# A nanobody against a cyclic nucleotide-binding protein

The target is a cyclic nucleotide-binding protein from Thermodesulfobacteriota, possibly a single domain of it: MERFLTRIGLSDENASHELVSLFTEKKVVGGDILFNYNDPAEELFFLIEGHLAVHKYTGFLEKTQVIALIDPGAIVGECAILQQHKRSTRVTAIQDSKLLCLTKNNFVKFQEAFPEVANAILQYLLSIVSLRLEKTSERLARIL

The starting binder is a nanobody of 112 residues: EVQLVESGGGLVQAGGSLRLSCVASGITFNKINLAWYRQPPGNERDWVATIFLVMTFYADSVKGRFTVSRDNAKNTLYLQMNSLEPEDTATYYCWDEAREIWGQGTLVTVSS

Predicted starting complex, target first:
Amino acid sequence: MERFLTRIGLSDENASHELVSLFTEKKVVGGDILFNYNDPAEELFFLIEGHLAVHKYTGFLEKTQVIALIDPGAIVGECAILQQHKRSTRVTAIQDSKLLCLTKNNFVKFQEAFPEVANAILQYLLSIVSLRLEKTSERLARIL
Amino acid sequence: EVQLVESGGGLVQAGGSLRLSCVASGITFNKINLAWYRQPPGNERDWVATIFLVMTFYADSVKGRFTVSRDNAKNTLYLQMNSLEPEDTATYYCWDEAREIWGQGTLVTVSS
């Protein structure tokens, strides 16, 4: 991973500039929707400031429930990169929020330029999903 | 037992520099997404900086002054803080998102 970057002459500073240039800033006013159920899943977000709420349909009476709160430093909407076509949740800003946005297209460009780094990102996402599955399974076992 | 232990805090004059360290014990840090947060006195915990693979991200209030880095061989996350201002006074925490755990914090006090 680092050896690949070294071979193509990228420094830490150059890599940071290239990667940062693929993100765009987005501001969301408190109470507004970042994305809604069934929207095209084309973007991943990194929360810089504010707080977000994740809502999921319960499958009963067409009602939604808040299932997670998102703090600064966390990534949301990662399913756009995992080839999911549509949003399966609604995400709202609890308060005025600032995010960095990475489109699926820009991830593909990043993957073409830095394939080893892109693979490491995908492994990270897999690790997060695996940990969440483990915790959910553990909680379910305690109920049963 | 998994623990994150921050160190390197202390009292420093405005304009000074300080380097914080966070060492993970009982586990190896996830190699992808590690963060620093801070809690000013009487306020909520605020995000400071994240290292995501080779990418670094910073809160606007610290951009250009702080640098996050890591040393995988030492299982350590660092925060280099330059040009410190009194508003940087806070307890600083590291965070491993993949494990949802926090350290106990290290206090940084910046005097004018």

Numbering runs sequentially along each chain and follows no antibody scheme. The site combines nonpolar target side chains on strands (Phe46, Ile48, Leu100) with a helical face running from Ile121 through Tyr124 to Lys135. Initially, the binder's CDR2 covers much of the nonpolar surface, CDR1 and CDR3 meet at target Tyr124, and the framework touches target Pro72 and Gly73.

All structures and effects described here come from computation, not from experiment. Each variant is built on the current lead, the best design so far, and compared with it.

## A98L

A98L scores about level with the starting design. In CDR3, Ala98 only grazes target Ile128 and Leu131, whereas leucine rests against Ser127 and Ile128. The added contact brings no clear benefit in this setting, and alanine stays.

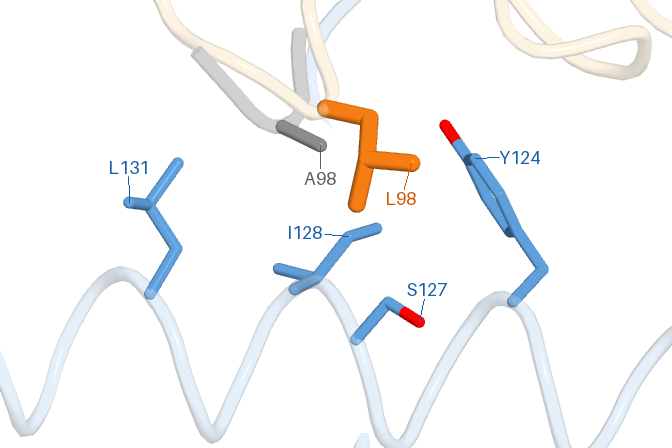
A98L near target Tyr124, Ser127, Ile128 and Leu131, with the old side chain gray, the new one orange and the target's residues blue. These views use one predicted model apiece and draw its polar contacts as dashes; the text follows the consensus of the predictions, so the two can differ.

## F57H

F57H is a poorer predicted binder. Phe57 of CDR2 lies against target Phe46 and Leu100, and with histidine the model finds no reliable pose. The smaller, more polar ring is presumably a worse partner for this nonpolar patch. Phenylalanine is retained.

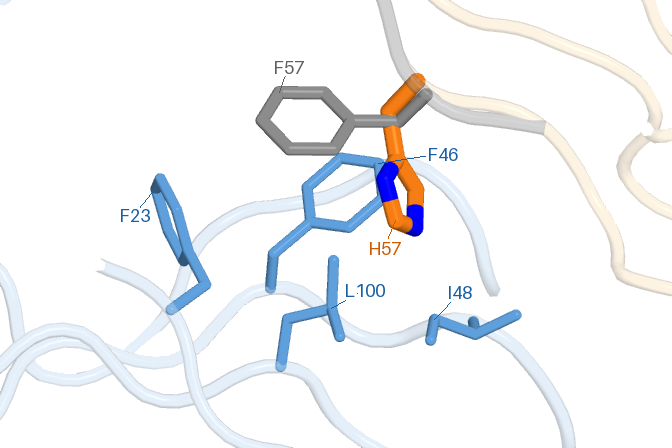
F57H, laid onto the earlier design's pose, with target Phe23, Phe46, Ile48 and Leu100.

## T50H

T50H is predicted to boost binding. Thr50 of CDR2 touches target Phe46, and histidine keeps that contact while reaching Gly73. The pose shifts, and binder Leu53 picks up target Phe23, so the gain may owe as much to repositioning as to the ring itself. This variant becomes the current lead.

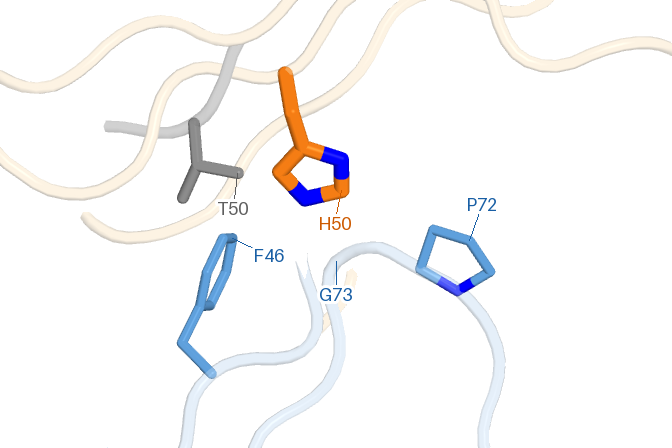
T50H beside target Phe46, Pro72 and Gly73.

## E97V

E97V leaves predicted binding essentially unchanged. Glu97 of CDR3 hydrogen-bonds to target Tyr124, while valine merely brushes that residue and Gly73. Binder Phe52 gains a contact with target Leu100. The hydrogen bond appears dispensable, but the substitution is not adopted here.

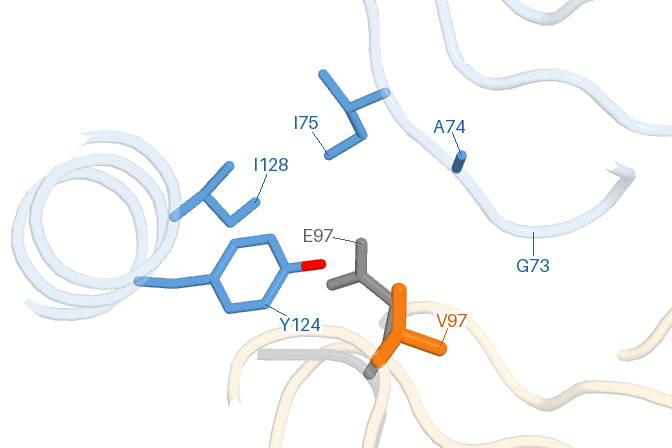
E97V among target Gly73, Ala74, Ile75, Tyr124 and Ile128.

## F52Y + R99Y

F52Y + R99Y scores far below the current lead and yields no dependable pose. Phe52 of CDR2 sits among target Phe23, Phe46 and Ile75, whereas Arg99 of CDR3 scarcely reaches Leu131. Burying a tyrosine hydroxyl in that nonpolar cluster is a plausible cost, although the two substitutions cannot be separated. Both are discarded.

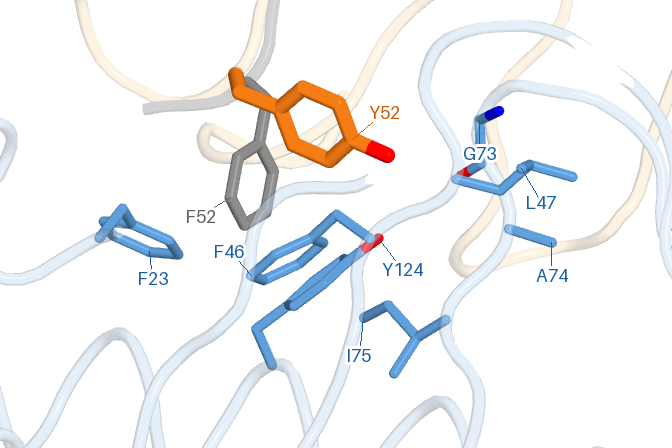
F52Y with target Phe23, Phe46, Ile75 and Tyr124.

## N33S + E97V

N33S + E97V comes out ahead in the prediction. Asn33 of CDR1 hydrogen-bonds to target Tyr124 and the Gly73 backbone; serine keeps only a packing contact with Tyr124. Val97 gives up the glutamate's hydrogen bond and settles against target Pro72 and Gly73.

The pose shifts again. Binder His50 leaves target Phe46 and Gly73 for Ile48, hydrogen-bonding to its backbone, and binder Phe52 trades Ile75 for Ile48. Smaller side chains may let the nanobody seat differently. Since E97V alone was neutral, serine seems to contribute, by itself or in concert with valine. The pair enters the current lead.

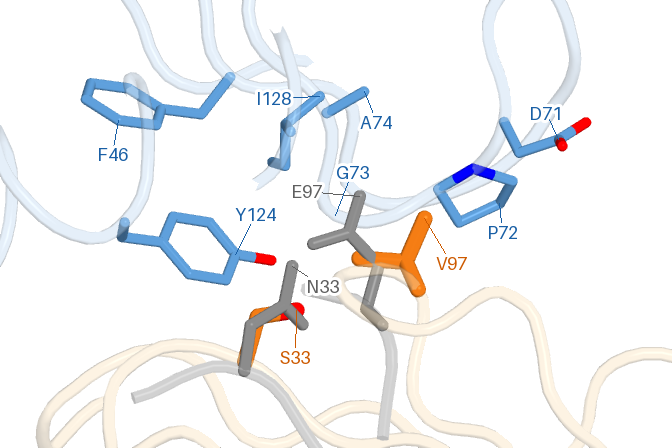
N33S + E97V around target Phe46, Pro72, Gly73 and Tyr124.

## H50T

The reversion H50T makes no clear difference to predicted affinity. Threonine still touches target Ile48, but lacks histidine's backbone hydrogen bond and its contact with Pro72. Elsewhere, binder Leu53 gains target Val117. Histidine's earlier advantage seems to depend on the pose, though it remains in the current lead.

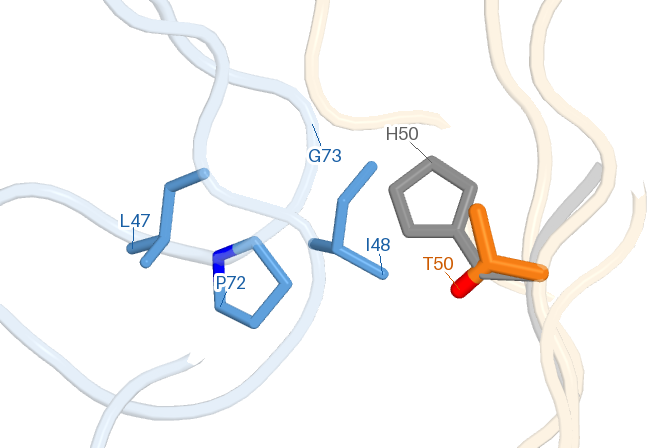
H50T next to target Leu47, Ile48, Pro72 and Gly73.

## A98L in the new pose

On this background, A98L is expected to enhance affinity. Ala98 now touches target Tyr124, and leucine extends that contact along the helix to Ser127 and Ile128. Binder Leu53 also gains target Val117, and binder Phe57 gains Glu25. The intervening shifts probably position leucine to cover the helix better, so a substitution that was neutral in one pose can help in another. Leu98 is carried forward.

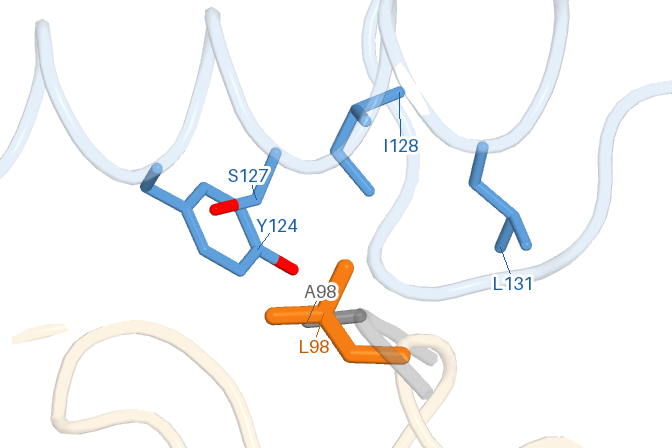
A98L against target Tyr124, Ser127, Ile128 and Leu131.

## S33F

S33F falls far behind in the prediction. In the current lead, Ser33 makes only glancing contact with target Gly73 and Tyr124; phenylalanine presses on both and on Pro72. New contacts appear elsewhere, including a salt bridge from binder Asp71 to target Arg3. However, binder Trp95 loses its hydrogen bond to the target's Pro72 backbone, and Phe57 loses target Glu25. The bulky ring may disturb the seating of its neighbors, and serine stays.

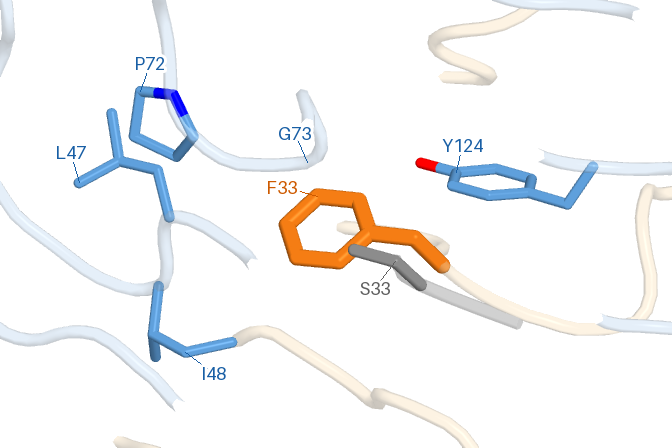
S33F near target Ile48, Pro72, Gly73 and Tyr124.

## L98N

L98N is predicted to diminish binding. Asparagine keeps the contact with target Tyr124 and forms a hydrogen bond to Ser127, but gives up Ile128. Binder Phe57 also loses target Glu25. An exposed hydrogen bond, which competes with water, likely repays little of the lost nonpolar packing. Leucine is kept.

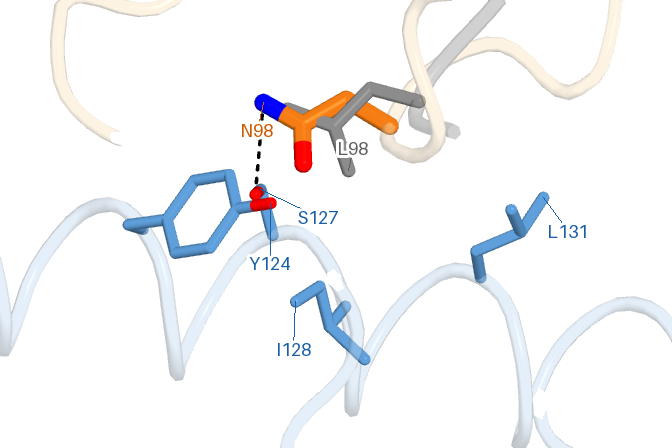
L98N alongside target Tyr124, Ser127, Ile128 and Leu131.

## E100Q

E100Q scores on a par with the current lead. Glu100 of CDR3 touches target Leu131 and forms a salt bridge with Lys135. Glutamine contacts both, with a neutral hydrogen bond replacing the ion pair. The charge seems unnecessary, but without a gain the current lead stands.

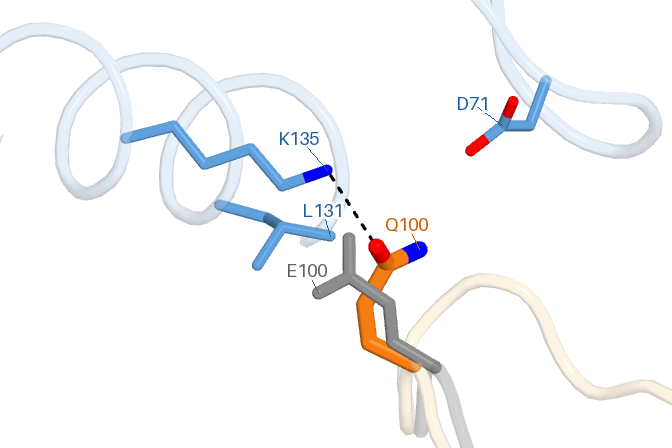
E100Q with target Asp71, Leu131 and Lys135.

## K31F + S33V + L98V

K31F + S33V + L98V is a much poorer predicted binder. Neither lysine nor phenylalanine at CDR1 position 31 holds a lasting target contact. Val33 meets target Phe46 and Tyr124, while the shorter Val98 no longer reaches Ile128. Binder Ile and Leu contacts aside, Val54 gains target Ser16, but Asn30 loses Tyr124, and His50 loses Pro72 and its hydrogen bond to Ile48. Crowding at 33 and reduced reach at 98 may both contribute. None of the three is adopted.

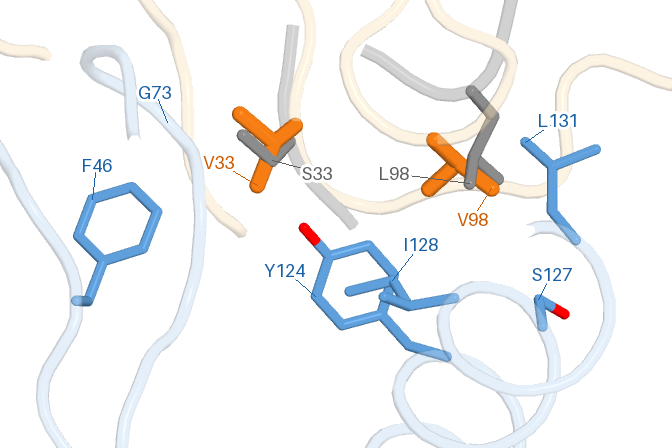
S33V + L98V with target Phe46, Gly73, Tyr124, Ser127 and Ile128.

## I32N

I32N is expected to reduce affinity sharply. Ile32 of CDR1 nestles against target Ala120, Ile121 and Tyr124, and with asparagine no convincing pose remains. An amide of similar size presumably cannot replace hydrocarbon on this helical patch. Isoleucine stays.

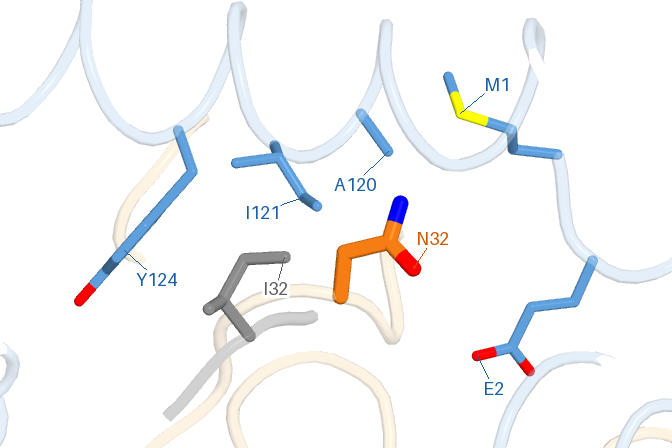
I32N facing target Ala120, Ile121 and Tyr124.

## N30Y + I32W + S33Q

N30Y + I32W + S33Q scores far below the current lead, and the model cannot place it reliably. The three original CDR1 residues all lie by target Tyr124, and each replacement is larger. Overcrowding is a reasonable inference, but no single substitution can be blamed. The variant is dropped.

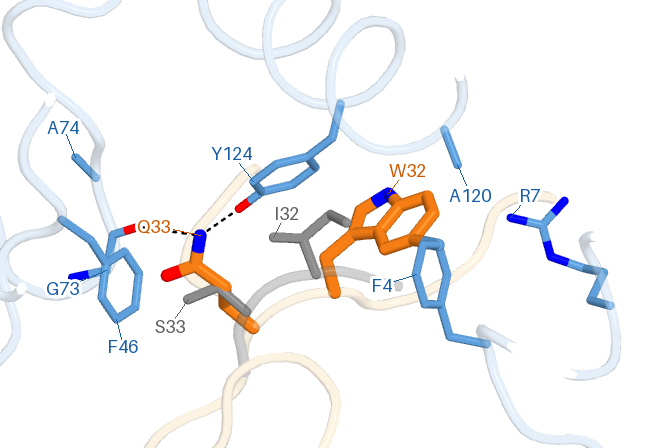
I32W + S33Q near target Phe46, Gly73, Ala120 and Tyr124.

## F29L + V54I + E100Q

F29L + V54I + E100Q is a better predicted binder. Position 29 in CDR1 has no persistent target contact with either side chain. In CDR2, Val54 touches target Leu5, whereas isoleucine instead engages Leu10, Ser16, Leu19 and Val20. Gln100 keeps target Leu131 but no longer pairs with Lys135.

E100Q alone was neutral, so the broader, mostly nonpolar packing of Ile54 is the likeliest source of the gain, though an indirect effect of Leu29 cannot be excluded. All three are carried forward.

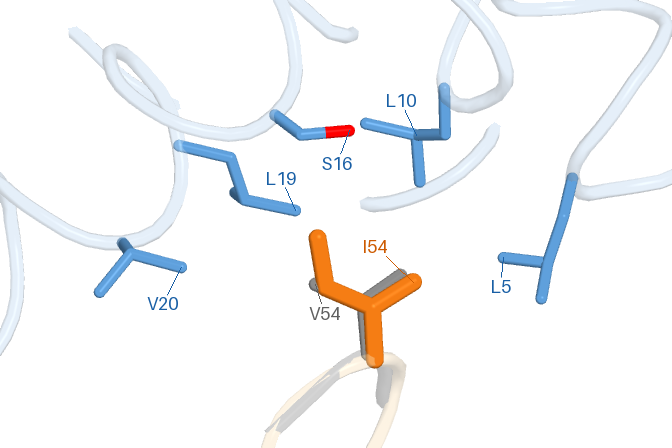
V54I among target Leu5, Leu10, Ser16, Leu19 and Val20.

## I32T + F52Y

I32T + F52Y comes out far behind in the prediction, with no trustworthy pose. Binder Ile32 covers target Ala120, Ile121 and Tyr124, while Phe52 now lies among Phe23, Phe46, Ile48 and Leu100. Each substitution brings a hydroxyl to a nonpolar patch. That explanation fits the earlier I32N and F52Y + R99Y results, but does not apportion the loss. Neither is kept.

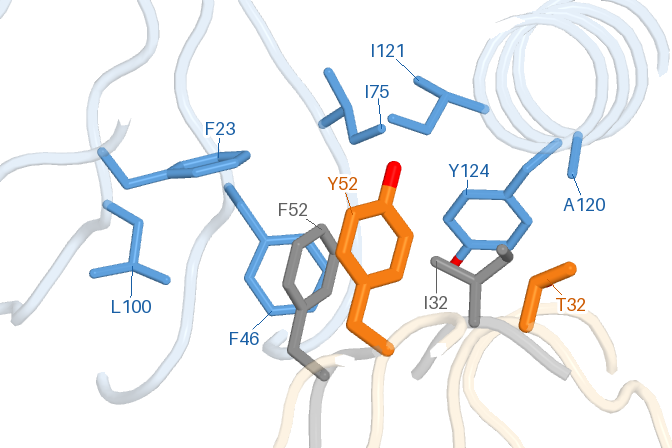
I32T + F52Y with target Phe23, Phe46, Leu100, Ala120, Ile121 and Tyr124.

## What the target wants from a binder

The best design overall carries F29L + N33S + T50H + V54I + E97V + A98L + E100Q. It scores far above the starting nanobody, and its interface is modelled with confidence.

Its sequence is: EVQLVESGGGLVQAGGSLRLSCVASGITLNKISLAWYRQPPGNERDWVAHIFLIMTFYADSVKGRFTVSRDNAKNTLYLQMNSLEPEDTATYYCWDVLRQIWGQGTLVTVSS

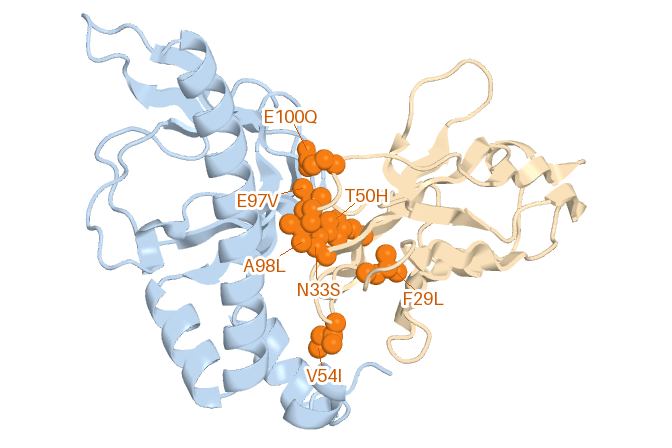
The whole final complex, with the target pale blue, the binder pale orange and the side chains that differ from the start as orange spheres.

The predictions favor nonpolar coverage of two regions. On the helix around target Tyr124, the binder does best with isoleucine at 32 and leucine at 98, the latter long enough to reach Ile128. Across target Phe23, Phe46, Ile48 and Leu100, the favored arrangement has phenylalanines at binder positions 52 and 57. Between them in the sequence, Leu53, Ile54 and Met55 extend the nonpolar surface toward target Val117, Ile121 and Val20.

Binder position 33 appears to need a small side chain, with serine paired with Val97 beside target Gly73. There is more latitude at binder position 50, which accepts histidine or threonine in the later pose, and at 100, which accepts glutamate or glutamine.

The predictions argue against polar groups at binder positions 32, 57 and 98, and probably 52, and against added bulk at 33. An extra hydrogen bond or salt bridge does not ensure a gain here, and fitting nonpolar side chains to the current pose appears to matter more.